# A nanobody against a NifU N-terminal domain

How can a binder cover a surface where oily side chains lie beside acids, hydroxyls and exposed backbone? Burying the oily groups is generally favorable, but polar groups that lose their water need new partners. This site poses that problem across strands, a loop and neighboring helices of a NIF system FeS cluster assembly NifU N-terminal domain-containing protein from an unclassified Bacteroides.

Target: MVTIRKILKDCGYSDKAIAYYINRVNVGVIDKPTIQHAITGPCGDTIEYYFIIESNVIREVKFLAIGCPGIYSSGSALTTMILGKTPEQAIRLHVEDIVDFLEGVPEMKMECVVLAKKGMDEALVNL

Starting nanobody: EVQLVESGGGLVQPGGSLRLSCAASGVTSSNIGMGWFRQAPGKGREFVATHFNSPEWDRTNYADSVKGRFTISRDNAGNSVYLQMNSLRAEDTAVYYCLFKVAIEDEVPLWISYWGQGTQVTVSS

Computed backbone of the complex, before any changes:
Amino acid sequence: MVTIRKILKDCGYSDKAIAYYINRVNVGVIDKPTIQHAITGPCGDTIEYYFIIESNVIREVKFLAIGCPGIYSSGSALTTMILGKTPEQAIRLHVEDIVDFLEGVPEMKMECVVLAKKGMDEALVNL
Amino acid sequence: EVQLVESGGGLVQPGGSLRLSCAASGVTSSNIGMGWFRQAPGKGREFVATHFNSPEWDRTNYADSVKGRFTISRDNAGNSVYLQMNSLRAEDTAVYYCLFKVAIEDEVPLWISYWGQGTQVTVSS
Repeated sequence: MVTIRKILKDCGYSDKAIAYYINRVNVGVIDKPTIQHAITGPCGDTIEYYFIIESNVIREVKFLAIGCPGIYSSGSALTTMILGKTPEQAIRLHVEDIVDFLEGVPEMKMECVVLAKKGMDEALVNL
Repeated sequence: EVQLVESGGGLVQPGGSLRLSCAASGVTSSNIGMGWFRQAPGKGREFVATHFNSPEWDRTNYADSVKGRFTISRDNAGNSVYLQMNSLRAEDTAVYYCLFKVAIEDEVPLWISYWGQGTQVTVSS
């Protein structure tokens, strides 16, 4: 049990990133979402977002993923950061903002952060 | 140990069809992501099709370049995945790899990826 936290810490995940992953922050589906969109990367990691958007405000957001802990941490961070924002505000976030919010992720997992951001942008740009 | 065996590649003319198969052995989890990816010479590996296989993950996704031409499917036991490729084009020429992502934890998601050895598909007149 303590082993999973130690393994991820040793890999370079911050305590905050580990907590978001273990607590499954914003992991789930939304029934009848305004937008549902998935993206798959070359490593096979997949993230799917579900939005409720009303009056140009993101009222609810959740995601599902299949992949490494980094894709889960990134999805949890991003969905937390954009709740209550407009789609335009969400799109303006940078990958560096997600990394800063999580207080660091392993360098080898930067592609997961990029994938999570790209998937969200794709979902929102065609709103 | 999880082992994947791909088959069904070959040489085919433009407009033709092929069916790829990937059989998995040693899979003990019911939470499985399955997919097909391809790599053309000198290019990075790209996503072709995925199928999620869980109570909450019954989703199929395709790359835009193959939509309407390729179909991913699986057998009833969930240990084999297939790719039906119709209306093949020269740009579909690549080594095709199957992917199984297998969950090994129930409470905290930890996915292990298993890749096949690849099967060559060549579309040429």

All structures and binding outcomes here are computed, not measured. Residues are numbered sequentially along each chain, without an antibody scheme. Swaps are always in the nanobody, and each design is compared with the reference, the best design so far.

## CDR3 and CDR1

What does K101L + V108I do? In CDR3, Lys101 forms a salt bridge with target Asp45 and lies against target Gly44 and Ile66, while Val108 rests on target Tyr21. Predicted binding is sharply reduced, and no reliable pose emerges. Leucine cannot pair with an acid, which may explain the loss, but the swap at 108 could contribute.

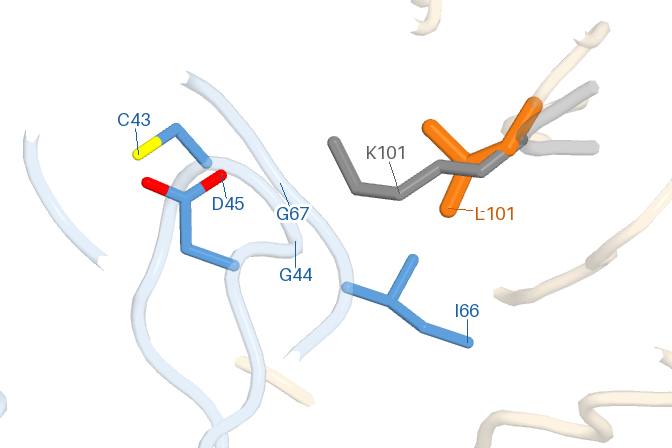
K101L beside target Cys43, Gly44, Asp45, Ile66 and Gly67, with old side chains gray, new ones orange and target residues blue in all close-ups. In every panel, a dashed line is a polar contact in that particular model; a bond that most other predictions lack is treated as absent in the text.

How does E107F fare? Glu107 in CDR3 has no lasting contact with the target. Predicted binding is essentially unchanged, so the reference stays. The phenylalanine finds no partner either, and an oily ring probably offers little without a surface to cover.

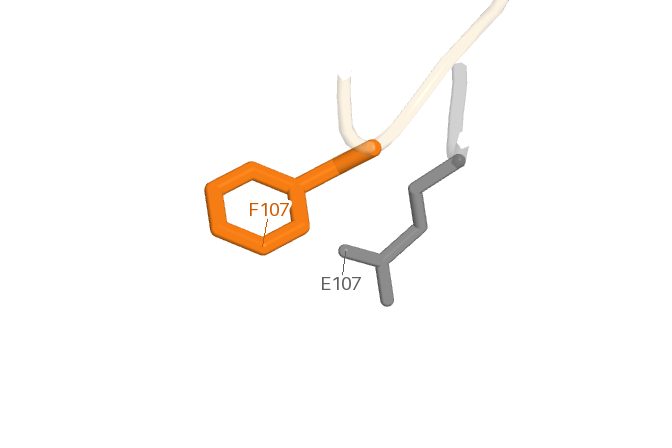
E107F, with no target residue near enough to draw.

What follows from N31S + K101G? Asn31 in CDR1 makes no stable contact, whereas Lys101 pairs with target Asp45. Computed binding goes down steeply, again without a dependable pose. Both designs that remove the lysine fare badly, which suggests that its charge and reach matter, though neither isolates it.

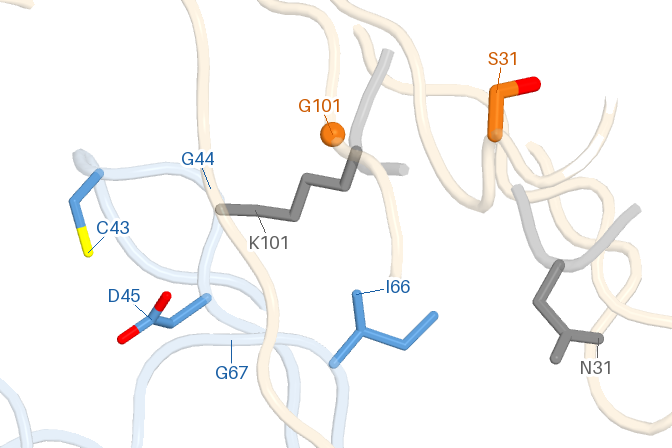
N31S + K101G, with target Cys43, Gly44, Asp45, Ile66 and Gly67.

## The strand face around target Ile66

What does G33Q change? Gly33 in CDR1 has no side chain and no regular contact. Predicted binding is improved, and this design becomes the reference. Gln33 hydrogen-bonds to target Thr46 and lies against target Ile66, while the binder's Phe52 loses touch with that threonine. Glutamine seems to suit this mixed patch, offering an amide to the hydroxyl and a carbon stem to the isoleucine.

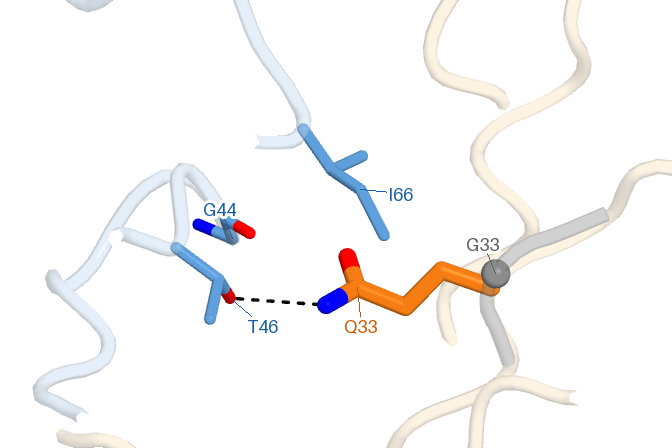
G33Q with target Gly44, Thr46 and Ile66.

Where does W57F + L99F lead? Trp57 in CDR2 covers target Thr46, Glu48, Leu64, Ala65 and Ile66 and hydrogen-bonds to Glu48. Leu99 in CDR3 only grazes target Cys43 and Gly44. The pair is predicted to be very harmful. Phe99 settles against target Gly44, but Phe57 reaches just Glu48 and Leu64. Its smaller ring has no NH to donate, a plausible cause, although Phe99 may share responsibility.

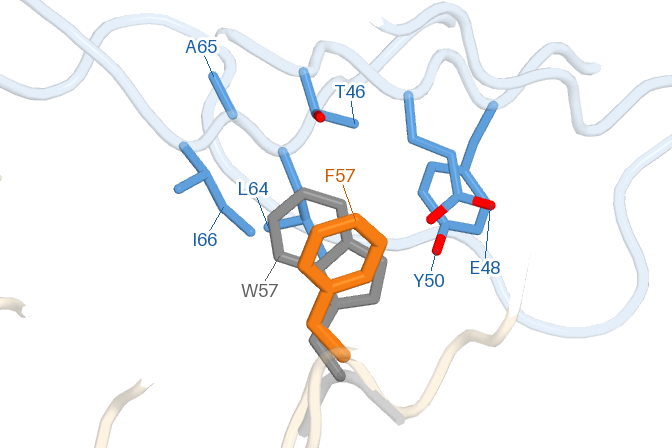
W57F with target Thr46, Glu48, Tyr50, Leu64, Ala65 and Ile66.

## CDR3, the target tyrosines and the CDR2 edge

What happens with P109A? Pro109 in CDR3 sits against target Tyr21 and Tyr72, and its backbone hydrogen-bonds to Tyr21. Computed binding goes down. Ala109 keeps that bond and the Tyr72 contact but no longer packs against Tyr21, and binder Leu110 picks up target Pro69. Proline probably helps by laying its ring on the tyrosine and stiffening the loop.

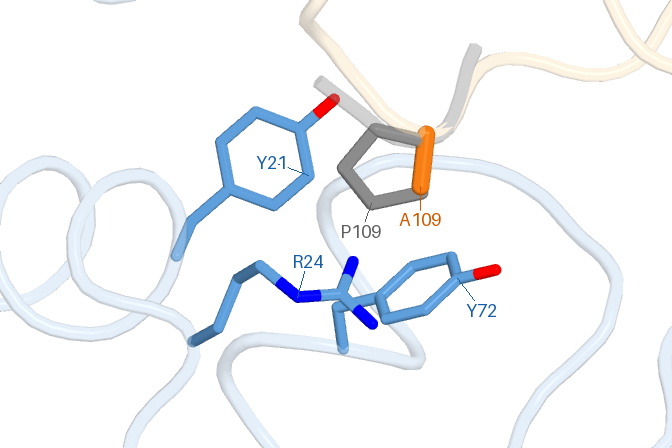
P109A with target Tyr21, Arg24 and Tyr72.

How does L99F + W111L turn out? Leu99 skims target Cys43 and Gly44, while Trp111 in CDR3 covers target Ile66 and Gly67 and hydrogen-bonds to Tyr72. Predicted binding is greatly reduced. Leu111 keeps the packing but cannot make the bond, and the binder's Gln33 and Lys101 slip off target Ile66. Losing the indole may unsettle the area, but Phe99, again touching target Gly44, is also a suspect.

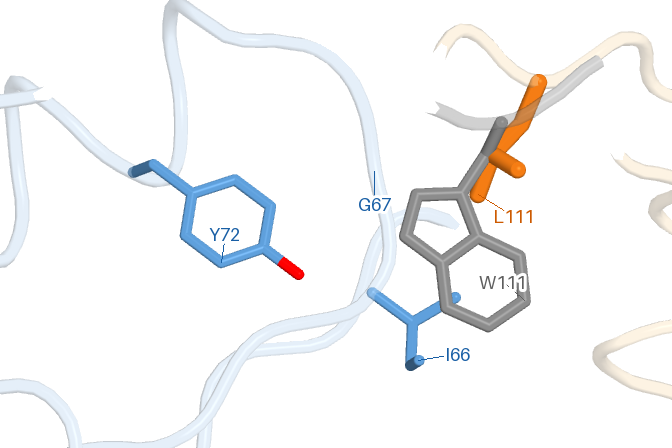
W111L with target Ile66, Gly67 and Tyr72.

What about F52W + L99I? Phe52 in CDR2 rests on target Ile66, and Leu99 brushes target Cys43 and Gly44. Computed binding falls a long way. Trp52 touches both Leu64 and Ile66 of the target, and Ile99 remains as marginal as leucine. These contacts do not explain the drop, though the larger ring or the branched isoleucine might strain its surroundings.

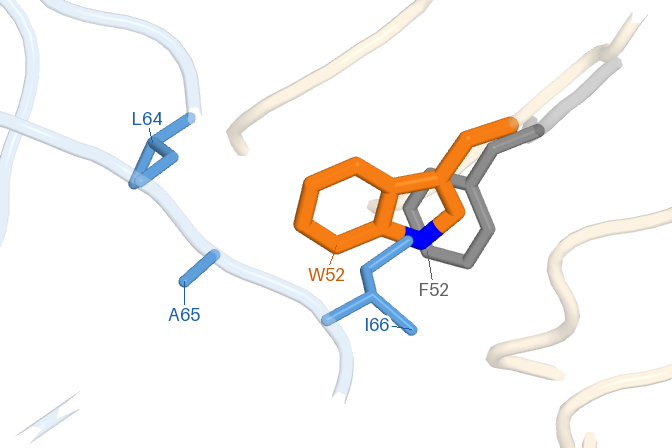
F52W with target Leu64, Ala65 and Ile66.

What is the effect of L99G? It removes the leucine's faint touch on target Cys43 and Gly44. The swap is predicted to be harmless but brings no gain. Gly99 has no steady contact, and framework Phe37 shifts from target Thr40 to Cys43. The leucine appears dispensable, although larger or differently branched replacements could still cause trouble.

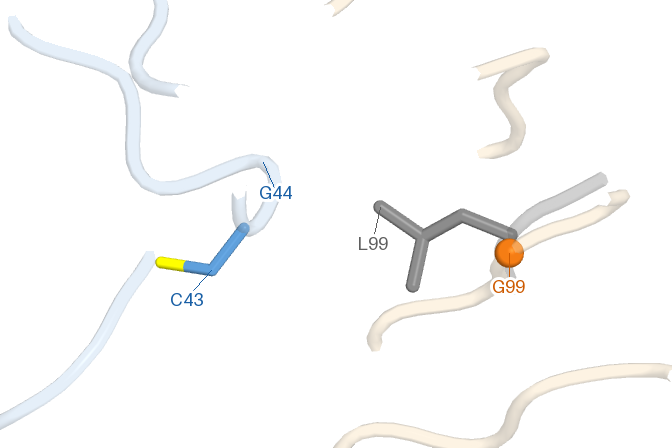
L99G with target Cys43 and Gly44.

Does D106Y make a difference? Asp106 in CDR3 has no consistent target partner. Predicted binding is about the same, and the reference still carries only G33Q. Tyr106 stays unengaged too, suggesting that this position, like 107, contributes little directly.

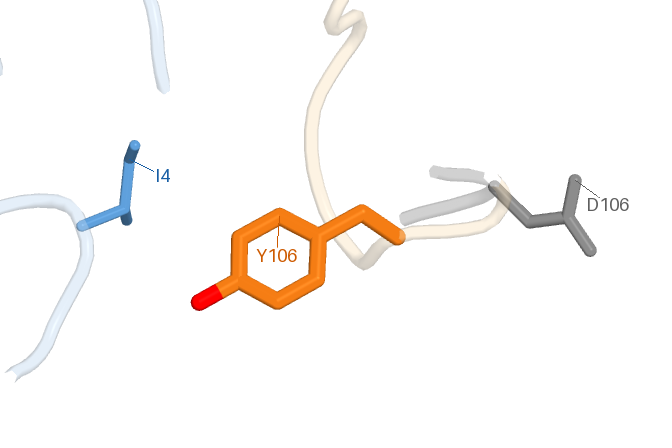
D106Y with target Ile4.

## Target Thr40 and the far end of CDR3

What comes of N31T + T50V? Asn31 makes no lasting contact, and Thr50 in CDR2 hardly reaches target Thr40. Computed binding goes up, and both swaps join the reference. Thr31 remains unengaged, while Val50 packs against target Thr40. Trading a hydroxyl for a methyl may make that contact easier to bury, but an indirect effect of Thr31 cannot be excluded.

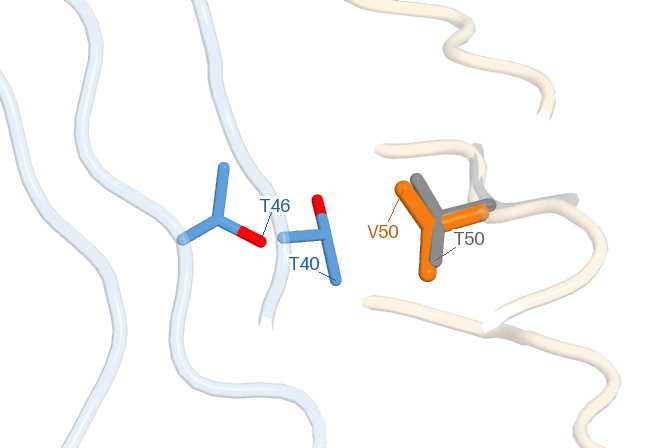
T50V with target Thr40 and Thr46.

How does the interface take E107S + W111G? Glu107 now grazes target Met1, and Trp111 lies on target Ile66 and Gly67 while bonding to Tyr72. Predicted binding is severely reduced. Neither new residue holds a contact. The binder's Lys101 and Pro109 also lose hydrogen bonds to target Cys43 and Tyr21, respectively, despite a new salt bridge from binder Glu56 to target Arg24. Since 107 tolerated an earlier swap, the missing tryptophan is the likelier cause.

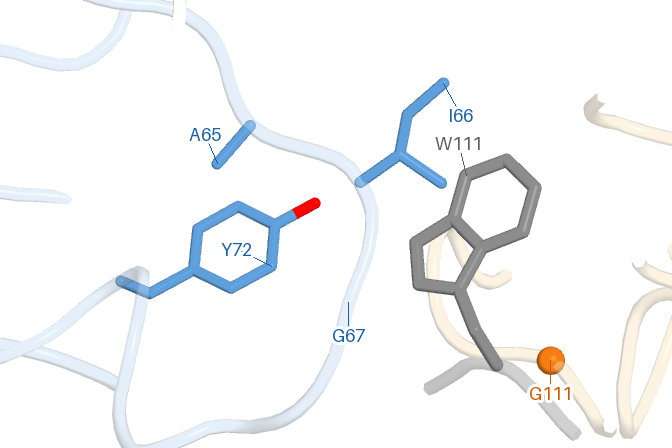
W111G with target Ala65, Ile66, Gly67 and Tyr72.

What does V108S + L110Q bring? Val108 leans on target Tyr21 and Ile22, and Leu110 lightly touches target Ile4 and Tyr21. These swaps are predicted to be strongly harmful. Ser108 loses the valine's contacts, though Gln110 does lie against target Ile4. Polar groups probably suit this oily patch poorly, but the two effects cannot be separated.

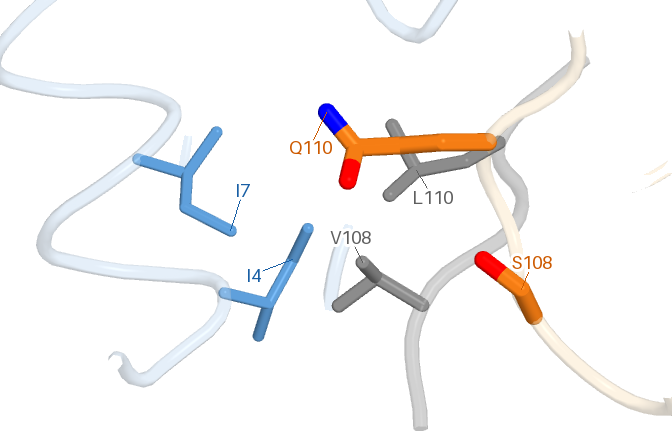
V108S + L110Q with target Ile4 and Ile7, the old binder laid onto the new pose.

## CDR2 and the flanks of CDR3

What results from F52I + R59L? In CDR2, Phe52 touches target Ile66, and Arg59 forms a salt bridge with target Glu48. Predicted binding is improved, making this the new reference. Ile52 contacts target Thr46 and Ile66, and Leu59 meets target Ala38. Framework Asn61 gains a hydrogen bond to that alanine's backbone, while binder Val50 leaves target Thr40. The smaller side chains may let CDR2 settle closer, offsetting the lost salt bridge, though neither swap is tested alone.

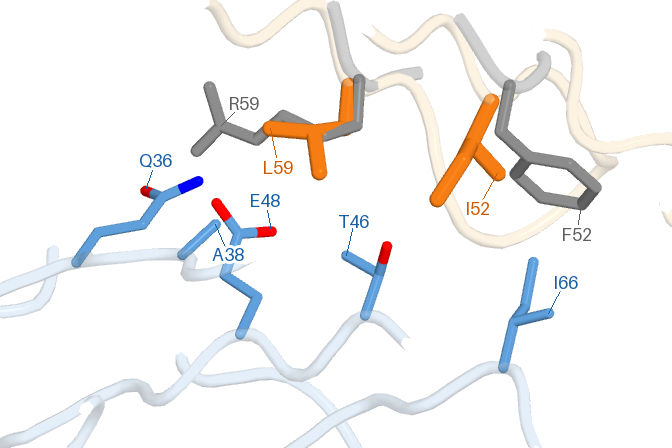
F52I + R59L with target Gln36, Ala38, Thr46, Glu48 and Ile66.

How does L99N compare? Leu99 still only skirts target Cys43 and Gly44. Computed binding holds level, and the swap is not kept. Asn99 just brushes target Gly44, consistent with a position that needs no oily side chain.

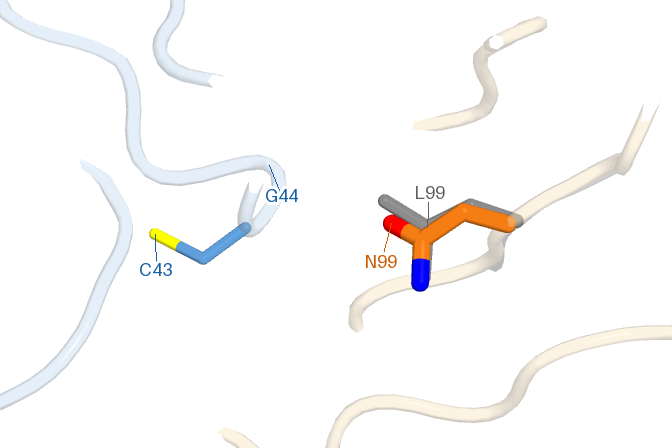
L99N with target Cys43 and Gly44.

What is the result of I52E + L110F? Ile52 lies against target Thr46 and Ile66, and Leu110 against target Ile4. Computed binding goes down markedly. Glu52 keeps only the Ile66 contact, Phe110 moves to target Ile7, and the binder's Leu59 and Asn61 both lose target Ala38. A carboxylate beside an oily residue on an already acidic face is probably costly, but the bulkier Phe110 may also disturb the fit.

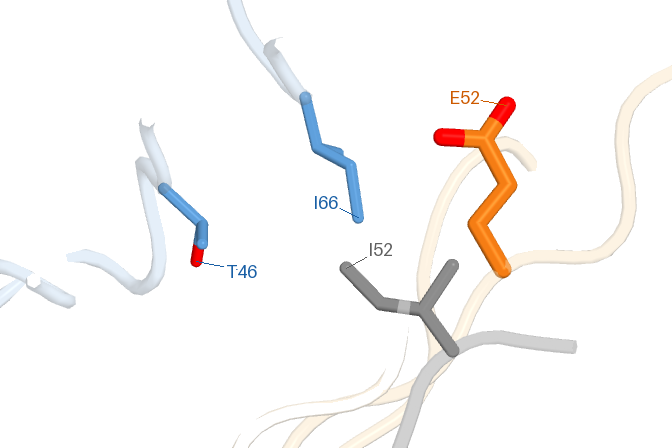
I52E with target Thr46 and Ile66.

## The whole interface

The best design carries N31T + G33Q + T50V + F52I + R59L. Its predicted binding is greatly improved over the start, and its interface is modelled with confidence.

Final nanobody: EVQLVESGGGLVQPGGSLRLSCAASGVTSSTIQMGWFRQAPGKGREFVAVHINSPEWDLTNYADSVKGRFTISRDNAGNSVYLQMNSLRAEDTAVYYCLFKVAIEDEVPLWISYWGQGTQVTVSS

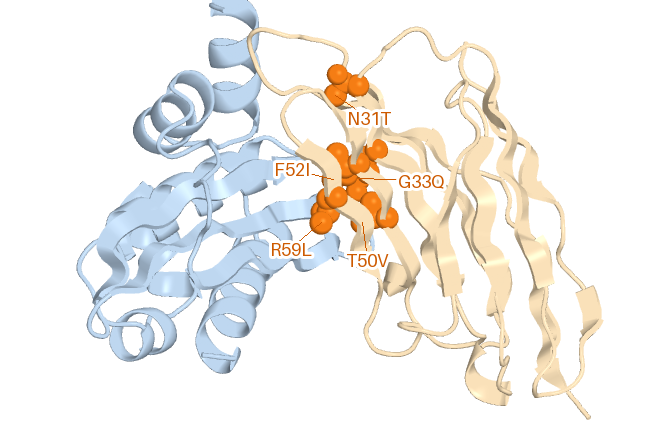
The final complex, with the target pale blue, the binder pale orange and side chains that differ from the start as orange spheres.

Against this target, the predictions favor a binder that surrounds target Ile66 and gives the nearby polar groups partners. Glutamine at binder position 33 and proline at 109 have the clearest support, since each is tested by a single swap. The first bonds to target Thr46 and the Gly44 backbone, and the second nestles against target Tyr21 and Tyr72.

Paired swaps suggest keeping Lys101 opposite target Asp45, and Trp57 and Trp111 for broad packing and hydrogen bonds to target Glu48 and Tyr72. They also favor medium aliphatic side chains at binder positions 52, 59, 108 and 110. Framework Phe37, Arg45, Phe47, Asn61 and Trp115 hold the target stretch from Ala38 to Gly44, though none is varied.

The predictions argue against removing the lysine, shrinking either tryptophan, placing an acid or a larger ring at 52, or making 108 and 110 polar together. Aromatic rings at 106 or 107 and smaller or polar residues at 99 bring no predicted gain.